Designing a nanobody against a GGDEF domain-containing protein

The target was a GGDEF domain-containing protein from Bacillaceae, possibly just one domain of it. The site spanned helices, strands and adjoining loops.

Target sequence: MKIYDEGIFLSHLELEIAKSKRFGYPFSLLVIKAVNPQSHTIALLNSILTANYRSTDLLAQLDNNTYVVLLNGTDEENAQKYLSRLIRKAVSENEIPIVAAITGFEEEDTKNKIMERLMEKMK

The binder was a 115-residue nanobody, which began as: QVQLQESGGGLVQAGGSLRLSCAVSGITDRINTMYWYRQAPGKQRELVAIIFLSGTTDYADSAKGRFTISRDNTKNTVYLQMDNLKPEDTAVYYCNALNVYGGYWGQGTQVTVSS

In silico complex, binder last:
């Protein structure tokens, strides 16, 4: 299992945008930030996130408490279902306070546009 | 200063309904996640419901099917509709609001459900 760094994530995102424009696959991005975490909180969140990934999804850590997931083949509606499962495990079962946002790929997106939209939705 | 003001608590008979409100003021940034917690005397505080800015929600098992969380982002207000109330729902209910920088708590509103 693997939580990638931001650089690797952004490279995959550029490739996924190109593939989606060419082949018409949907994908979505999900961002999650643990608010004021303790160190054991981050370890637990890492465990929850890595236990719930699909082999086609890509999980990355942007900083010590902020994660992004590329949900391949997944439109925004279905990405909401993924977030709901995560909320149950992270928040309801383990009391990890998080903020989150989702955006689906849009045809006019560049890497910068989709990331800016995602981060603005989390704010 | 950011302030959270809960309202809508009170005394109600079992089977009744209440609607709690929590208004957030004094903040310049949007609130992403809003929570309702409750704490009964002698018990640990527990999560009741959560709503994200995206509209995604979740509920504690004890609240599912009876409670509904909603939000009005133009007023920075979250609501908790509580139906079919039971004596075990008696507690102080707290609003909690998070953004990317931190969290804010209200002072709570008492809900008392008589049998």

All structures and changes in binding were predicted by computation, and none was confirmed by measurement. Numbering is sequential along each chain and follows no antibody scheme. Every replacement was made in the binder's recognition loops, CDR1 to CDR3.

The first design changed phenylalanine 52 to tyrosine and serine 54 to arginine in CDR2. Phe52 had rested against target Ile87, Ile98, Val99 and Ala100, while Ser54 had grazed target Gln80 and Leu83. The change seemed to hurt predicted binding badly. No reliable pose emerged, though a hydroxyl may have suited that nonpolar patch poorly.

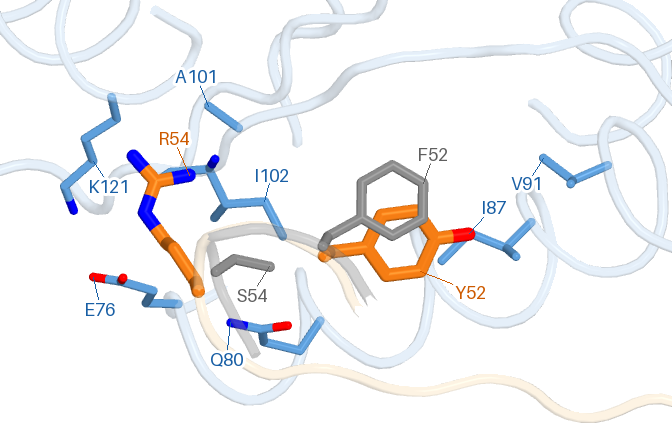
Phenylalanine 52 to tyrosine and serine 54 to arginine, overlaid on the earlier pose near target Ile87 and Ala101, with old side chains gray, new ones orange and target residues blue. These views use one predicted model apiece and draw its polar contacts as dashes; a bond that most other predictions lack is treated as absent in the text.

The second design changed arginine 30 to serine in CDR1 and valine 100 to proline in CDR3. Arg30 had formed a salt bridge with target Glu120 and hydrogen-bonded to the backbone there and at Lys123; Val100 had touched target Lys33 and Met122. The predicted binding outlook was negative. Serine kept only target Lys123 and proline only Lys33, so the lost charge pair may have mattered.

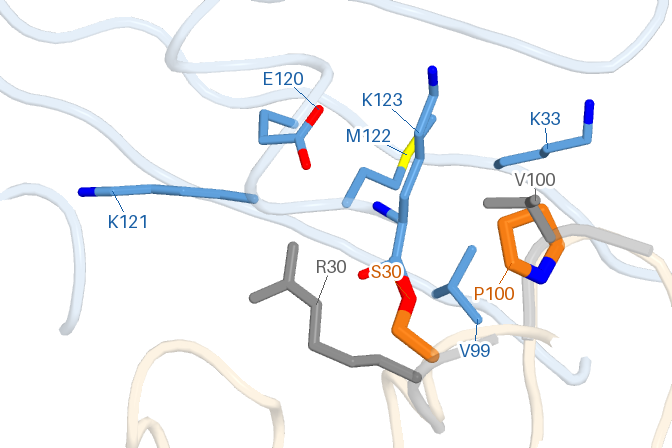
Arginine 30 to serine and valine 100 to proline, with target Lys33, Glu120 and Lys123.

The third design changed phenylalanine 52 to leucine, on the nonpolar patch, and glycine 102 to asparagine, where CDR3 skimmed target Val35 and Asn36. The computed call was better, making this the running best. Leu52 met target Leu83, Ile87 and Ala100, binder Leu98 gained target Val99, and Asn102 stayed peripheral. Leucine perhaps fitted more easily, but neither replacement was tested alone.

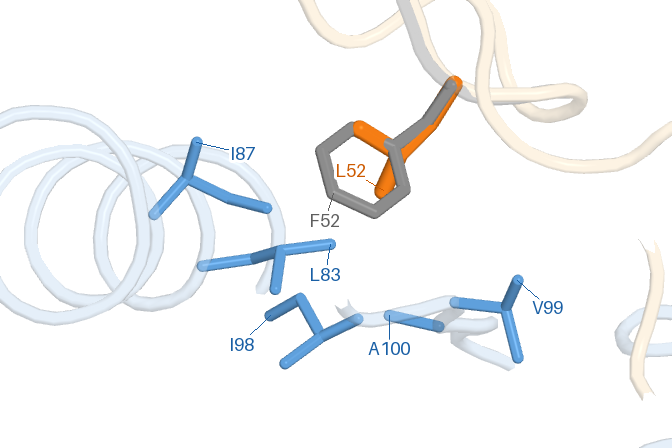
Phenylalanine 52 to leucine, with target Leu83, Ile87 and Ala100.

Next came leucine 53 to phenylalanine, leucine 98 to tyrosine and asparagine 99 to histidine. Only Leu98 had made substantial contact, against target Val35, Pro97, Ile98 and Val99. The replacements seemed to diminish predicted affinity sharply. Tyr98 lost the last two partners, suggesting that a ring fitted poorly, while the other new residues made little or no contact.

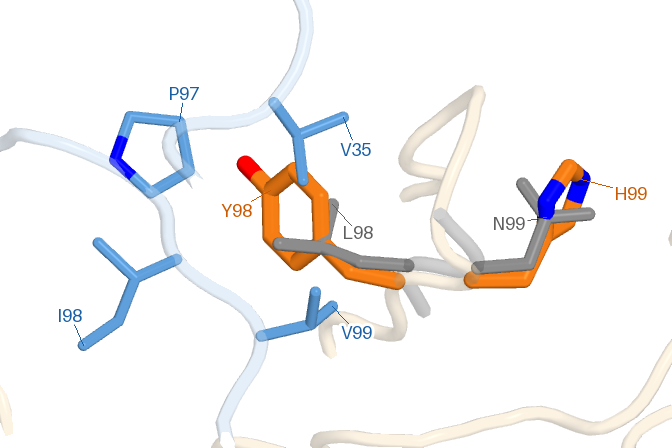
Leucine 98 to tyrosine and asparagine 99 to histidine, with target Val35 and Pro97 to Val99.

The fifth design changed serine 54 to tyrosine and glycine 55 to phenylalanine, neither previously in steady contact. The change seemed to do nothing to predicted binding and was not kept. Tyr54 reached target Lys121, apparently to little benefit, and Phe55 found no lasting partner.

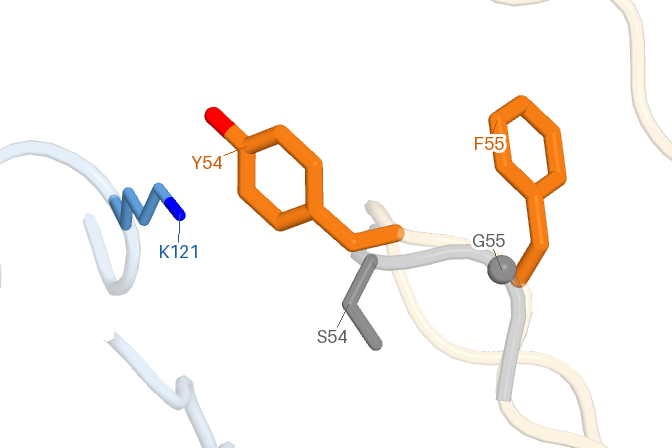
Serine 54 to tyrosine and glycine 55 to phenylalanine, with target Lys121.

The sixth changed asparagine 32 to isoleucine, threonine 33 to methionine and aspartate 58 to glutamate. In CDR1, Asn32 had hydrogen-bonded to the target backbone at Ala100 and Met122, and Thr33 at Ile98; in CDR2, Asp58 had paired with target Arg88. The computed outlook was strongly negative. The pose was uncertain, possibly because nonpolar side chains could not supply those hydrogen bonds.

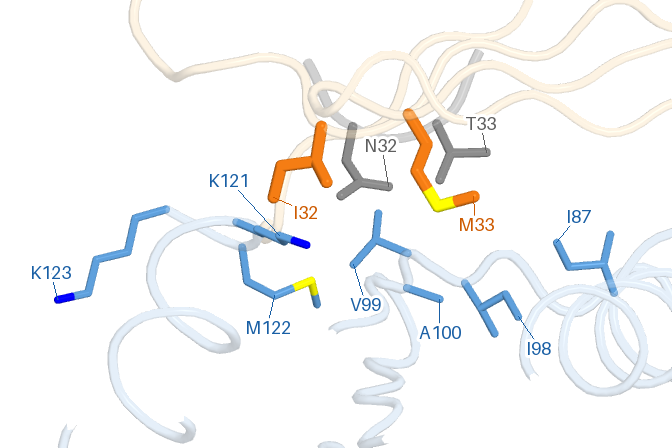
Asparagine 32 to isoleucine and threonine 33 to methionine, with target Ile98, Ala100 and Met122.

Arginine 30 to tyrosine and asparagine 32 to phenylalanine then replaced two residues bonded to the target backbone. The predicted call was far worse. No dependable pose remained to explain it, but bulky rings plausibly disrupted this polar network.

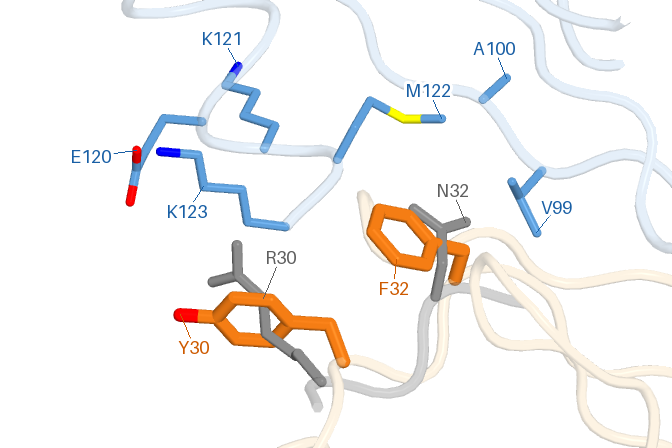
Arginine 30 to tyrosine and asparagine 32 to phenylalanine, with target Ala100 and Glu120 to Lys123.

The eighth design changed the same pair, arginine 30 to lysine and asparagine 32 to valine, along with tyrosine 35 to aspartate. Tyr35 had touched target Val91 and bonded to the backbone of target Ile98. Modelled affinity seemed to fall steeply. The binder could not be placed reliably, so keeping a positive charge at 30 was apparently not enough.

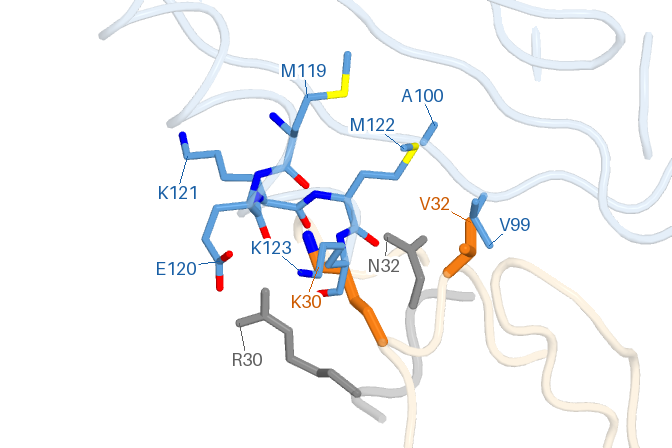
Arginine 30 to lysine and asparagine 32 to valine, overlaid on the earlier pose near target Glu120 and Met122.

The ninth changed asparagine 32 to serine and leucine 98 to phenylalanine, both previously touching target Val99. The change seemed to hurt predicted binding. Ser32 kept the bond to target Met122 but lost Ala100, perhaps being too short. Phe98, like tyrosine, lost target Ile98 and Val99, and binder Asp58 lost its salt bridge.

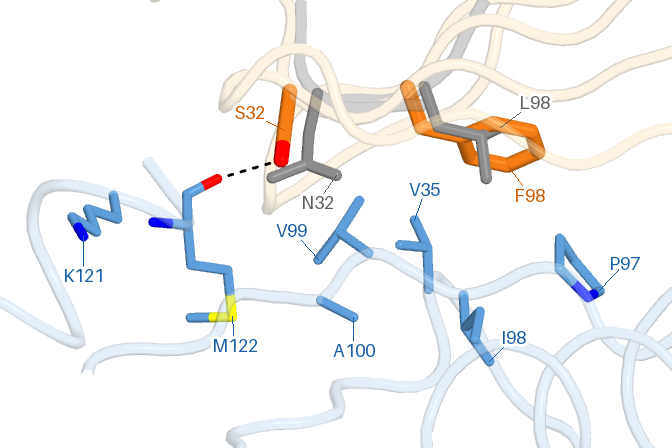
Asparagine 32 to serine and leucine 98 to phenylalanine, with target Pro97 to Ala100 and Met122.

The tenth changed threonine 33 to arginine, at the bond to target Ile98, and leucine 52 back to phenylalanine, on the nonpolar patch. The predicted outlook was very poor, with no trustworthy pose. Since the starting design had accommodated Phe52, the long, charged arginine was the likelier cause.

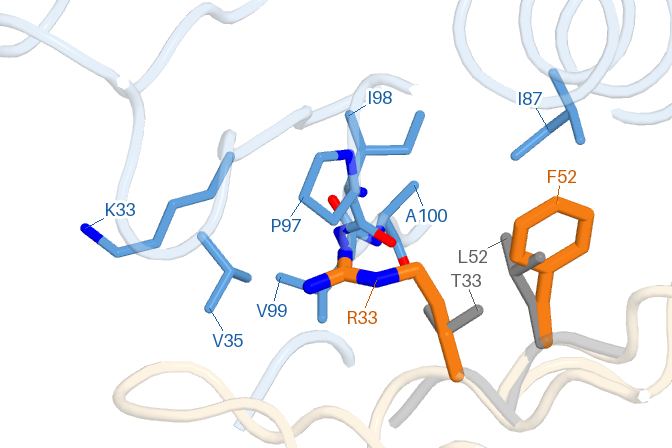
Threonine 33 to arginine and leucine 52 to phenylalanine, overlaid on the earlier pose near target Ile87 and Ile98.

The eleventh changed leucine 53 to arginine, serine 54 to tyrosine and threonine 56 to phenylalanine in CDR2. Only Thr56 had made firm contact, with target Leu83 and Ser84. The computed call was better, and all three entered the running best. Phe56 lay along the target helix at Gln80, Leu83, Ser84 and Ile87. Tyr54 touched target Ala101 and Lys121 and bonded to the backbone of Ile102, while Arg53 made little contact. The rings' broader coverage probably outweighed the loss of binder Arg30's backbone bonds.

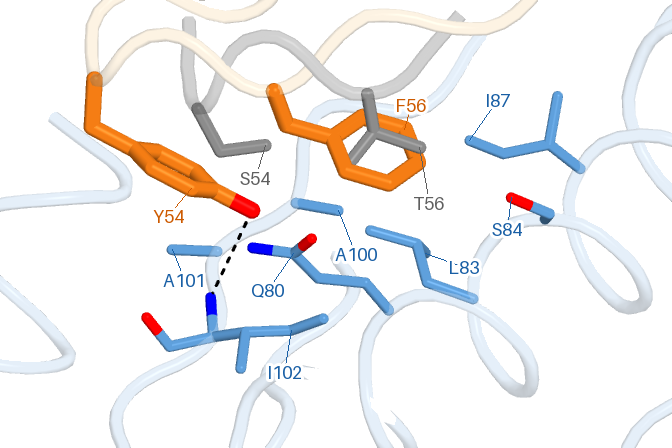
Serine 54 to tyrosine and threonine 56 to phenylalanine, with target Leu83, Ile87 and Ile102.

The twelfth changed leucine 52 to phenylalanine, phenylalanine 56 to isoleucine and valine 100 to proline. These had touched target Ala100, the helix and Lys33, respectively. Predicted affinity seemed to drop greatly. Although Phe52 added contacts, Ile56 lost target Ser84 and Ile87, suggesting that it could not span the helix as the ring had.

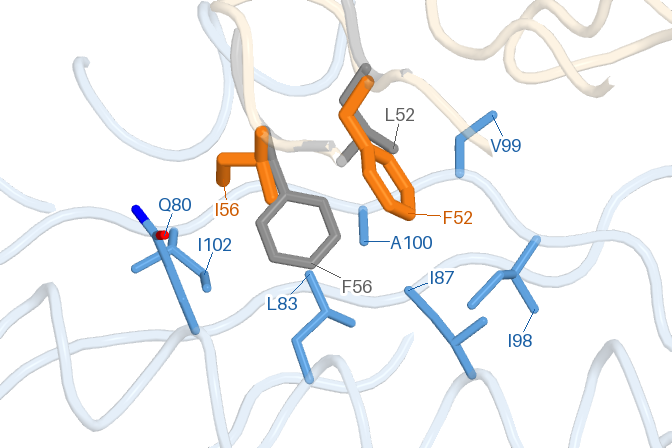
Leucine 52 to phenylalanine and phenylalanine 56 to isoleucine, with target Leu83, Ile87 and Ala100.

Then came threonine 33 to valine, leucine 98 to alanine and asparagine 102 to aspartate. The first two had engaged target Ile98; the third had brushed target Val35. The change seemed to hurt modelled binding. Valine, lacking threonine's hydroxyl, lost the backbone bond, and the small alanine reached only target Val35. Either could have contributed, as could binder Arg30's lost salt bridge.

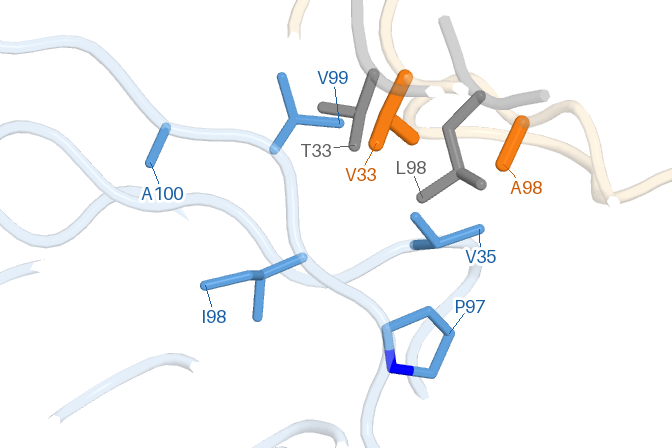
Threonine 33 to valine and leucine 98 to alanine, with target Val35 and Ile98.

The fourteenth design changed threonine 33 to valine, tyrosine 35 to tryptophan and leucine 98 to isoleucine, all previously in contact with target Ile98. The computed outlook was strongly negative. Both hydrogen bonds to that residue vanished, along with the packing from position 98, probably loosening the hold on the strand.

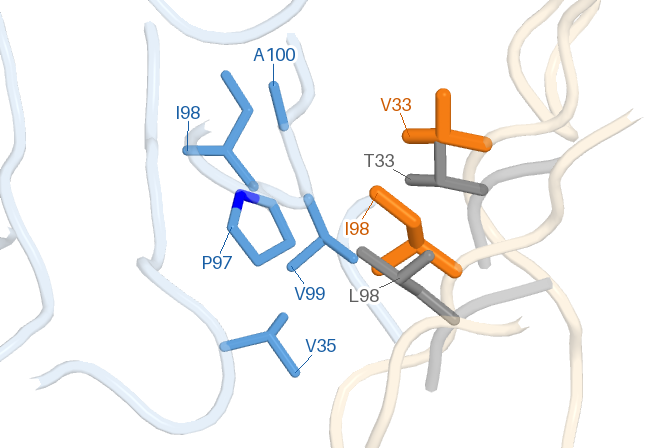
Threonine 33 to valine and leucine 98 to isoleucine, with target Pro97 to Ala100.

The fifteenth changed aspartate 58 to threonine and asparagine 99 to tyrosine. Asp58 had by now bonded to target Ser84, while Asn99 had only skimmed target Val35 and Val99. The predicted call was far worse. Without a reliable pose, the cause stayed unclear.

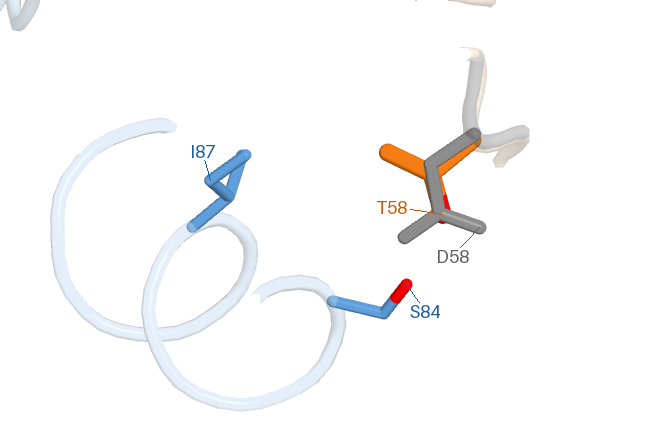
Aspartate 58 to threonine, with target Ser84 and Ile87.

The sixteenth changed tyrosine 35 to serine and threonine 57 to glutamate. Tyr35 had engaged target Val91 and Ile98, whereas Thr57, in CDR2, had no steady partner. The pair seemed to enhance predicted affinity and joined the running best. Neither new residue touched the target consistently, so the contacts did not explain the gain.

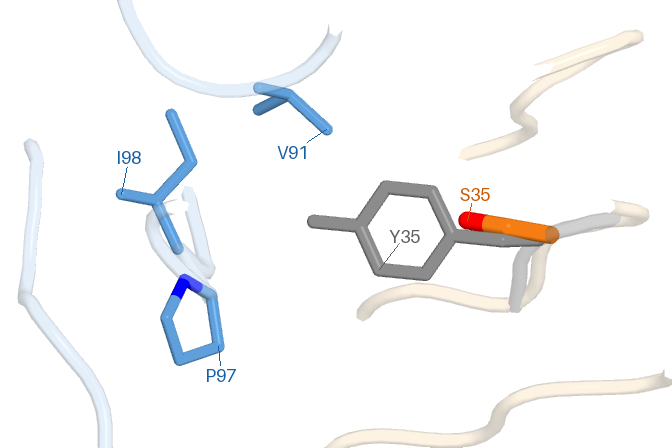
Tyrosine 35 to serine, with target Val91, Pro97 and Ile98.

The seventeenth changed leucine 98 to methionine and valine 100 to aspartate. Leu98 had lain against target Val35, Pro97 and Ile98, and Val100 against target Lys33. The change seemed to hurt predicted binding severely. Asp100 formed a salt bridge with that lysine, but Met98 lost target Ile98, and binder Arg30 and Asn32 lost polar contacts, which probably cost more.

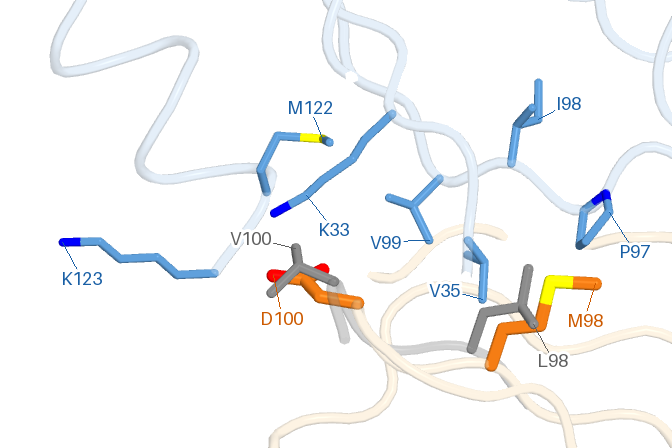
Leucine 98 to methionine and valine 100 to aspartate, with target Lys33, Val35 and Ile98.

The eighteenth changed threonine 33 to isoleucine, at the bond to target Ile98, and phenylalanine 56 to isoleucine, against the helix. The modelled outlook was strongly negative. Ile33 traded its hydrogen bond for contact with target Val99, and Ile56 again lost target Ser84 and Ile87. Both losses plausibly mattered.

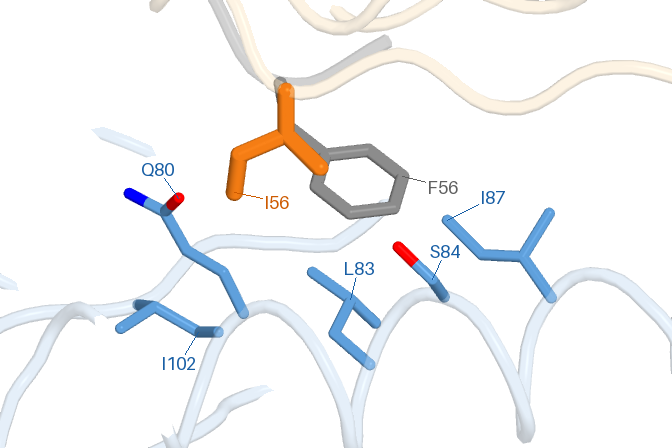
Phenylalanine 56 to isoleucine, with target Gln80, Leu83, Ser84 and Ile87.

The nineteenth changed asparagine 32 to aspartate and valine 100 to glutamate. Asn32 had bonded to the target backbone at Ala100, Lys121 and Met122, and Val100 had touched target Lys33. The computed call was far worse. Glu100 gained a salt bridge to Lys33 of the target, but Asp32 lost all three bonds, probably because a carboxylate cannot donate hydrogen bonds as an amide does.

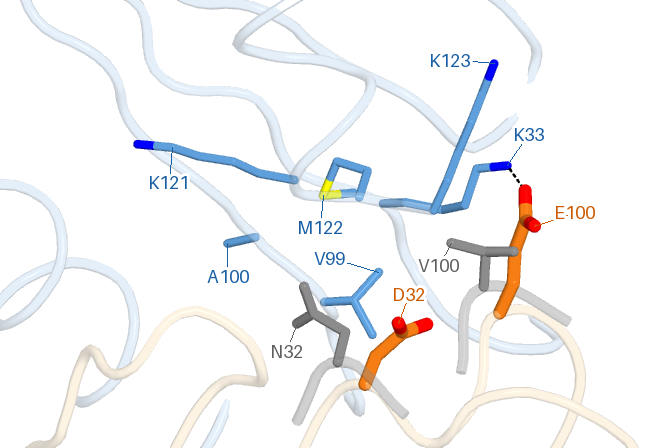
Asparagine 32 to aspartate and valine 100 to glutamate, with target Lys33, Ala100 and Met122.

The sixteenth design was best overall and was predicted, with a confident interface, to bind far better than the start. It carried Ser35, Leu52, Arg53, Tyr54, Phe56, Glu57 and Asn102.

Final sequence: QVQLQESGGGLVQAGGSLRLSCAVSGITDRINTMSWYRQAPGKQRELVAIILRYGFEDYADSAKGRFTISRDNTKNTVYLQMDNLKPEDTAVYYCNALNVYNGYWGQGTQVTVSS

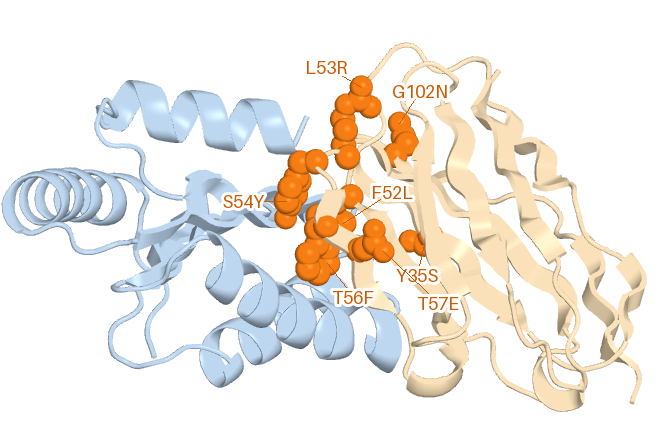
The final complex, with the target pale blue, the binder pale orange and side chains that differ from the start as orange spheres.

The predictions favored a binder that met the target's backbone with small polar side chains and its nonpolar surfaces with well-fitted hydrophobic ones. In CDR1, that meant the Asn32 amide and Thr33 hydroxyl, with Arg30 opposite target Glu120. In CDR2, it meant a compact Leu52, an aromatic Tyr54 against the strand and Phe56 across the helix. In CDR3, it meant aliphatic Leu98 and Val100. The framework's Arg45 and Asp61 added salt bridges to target Glu95 and Arg88.

The predictions disfavored designs that replaced Asn32 or Thr33, reshaped Leu98, reduced Phe56 to isoleucine, or put proline or an acid at 100, even when a new salt bridge formed. Because replacements always came in groups, each single-position preference remained an inference.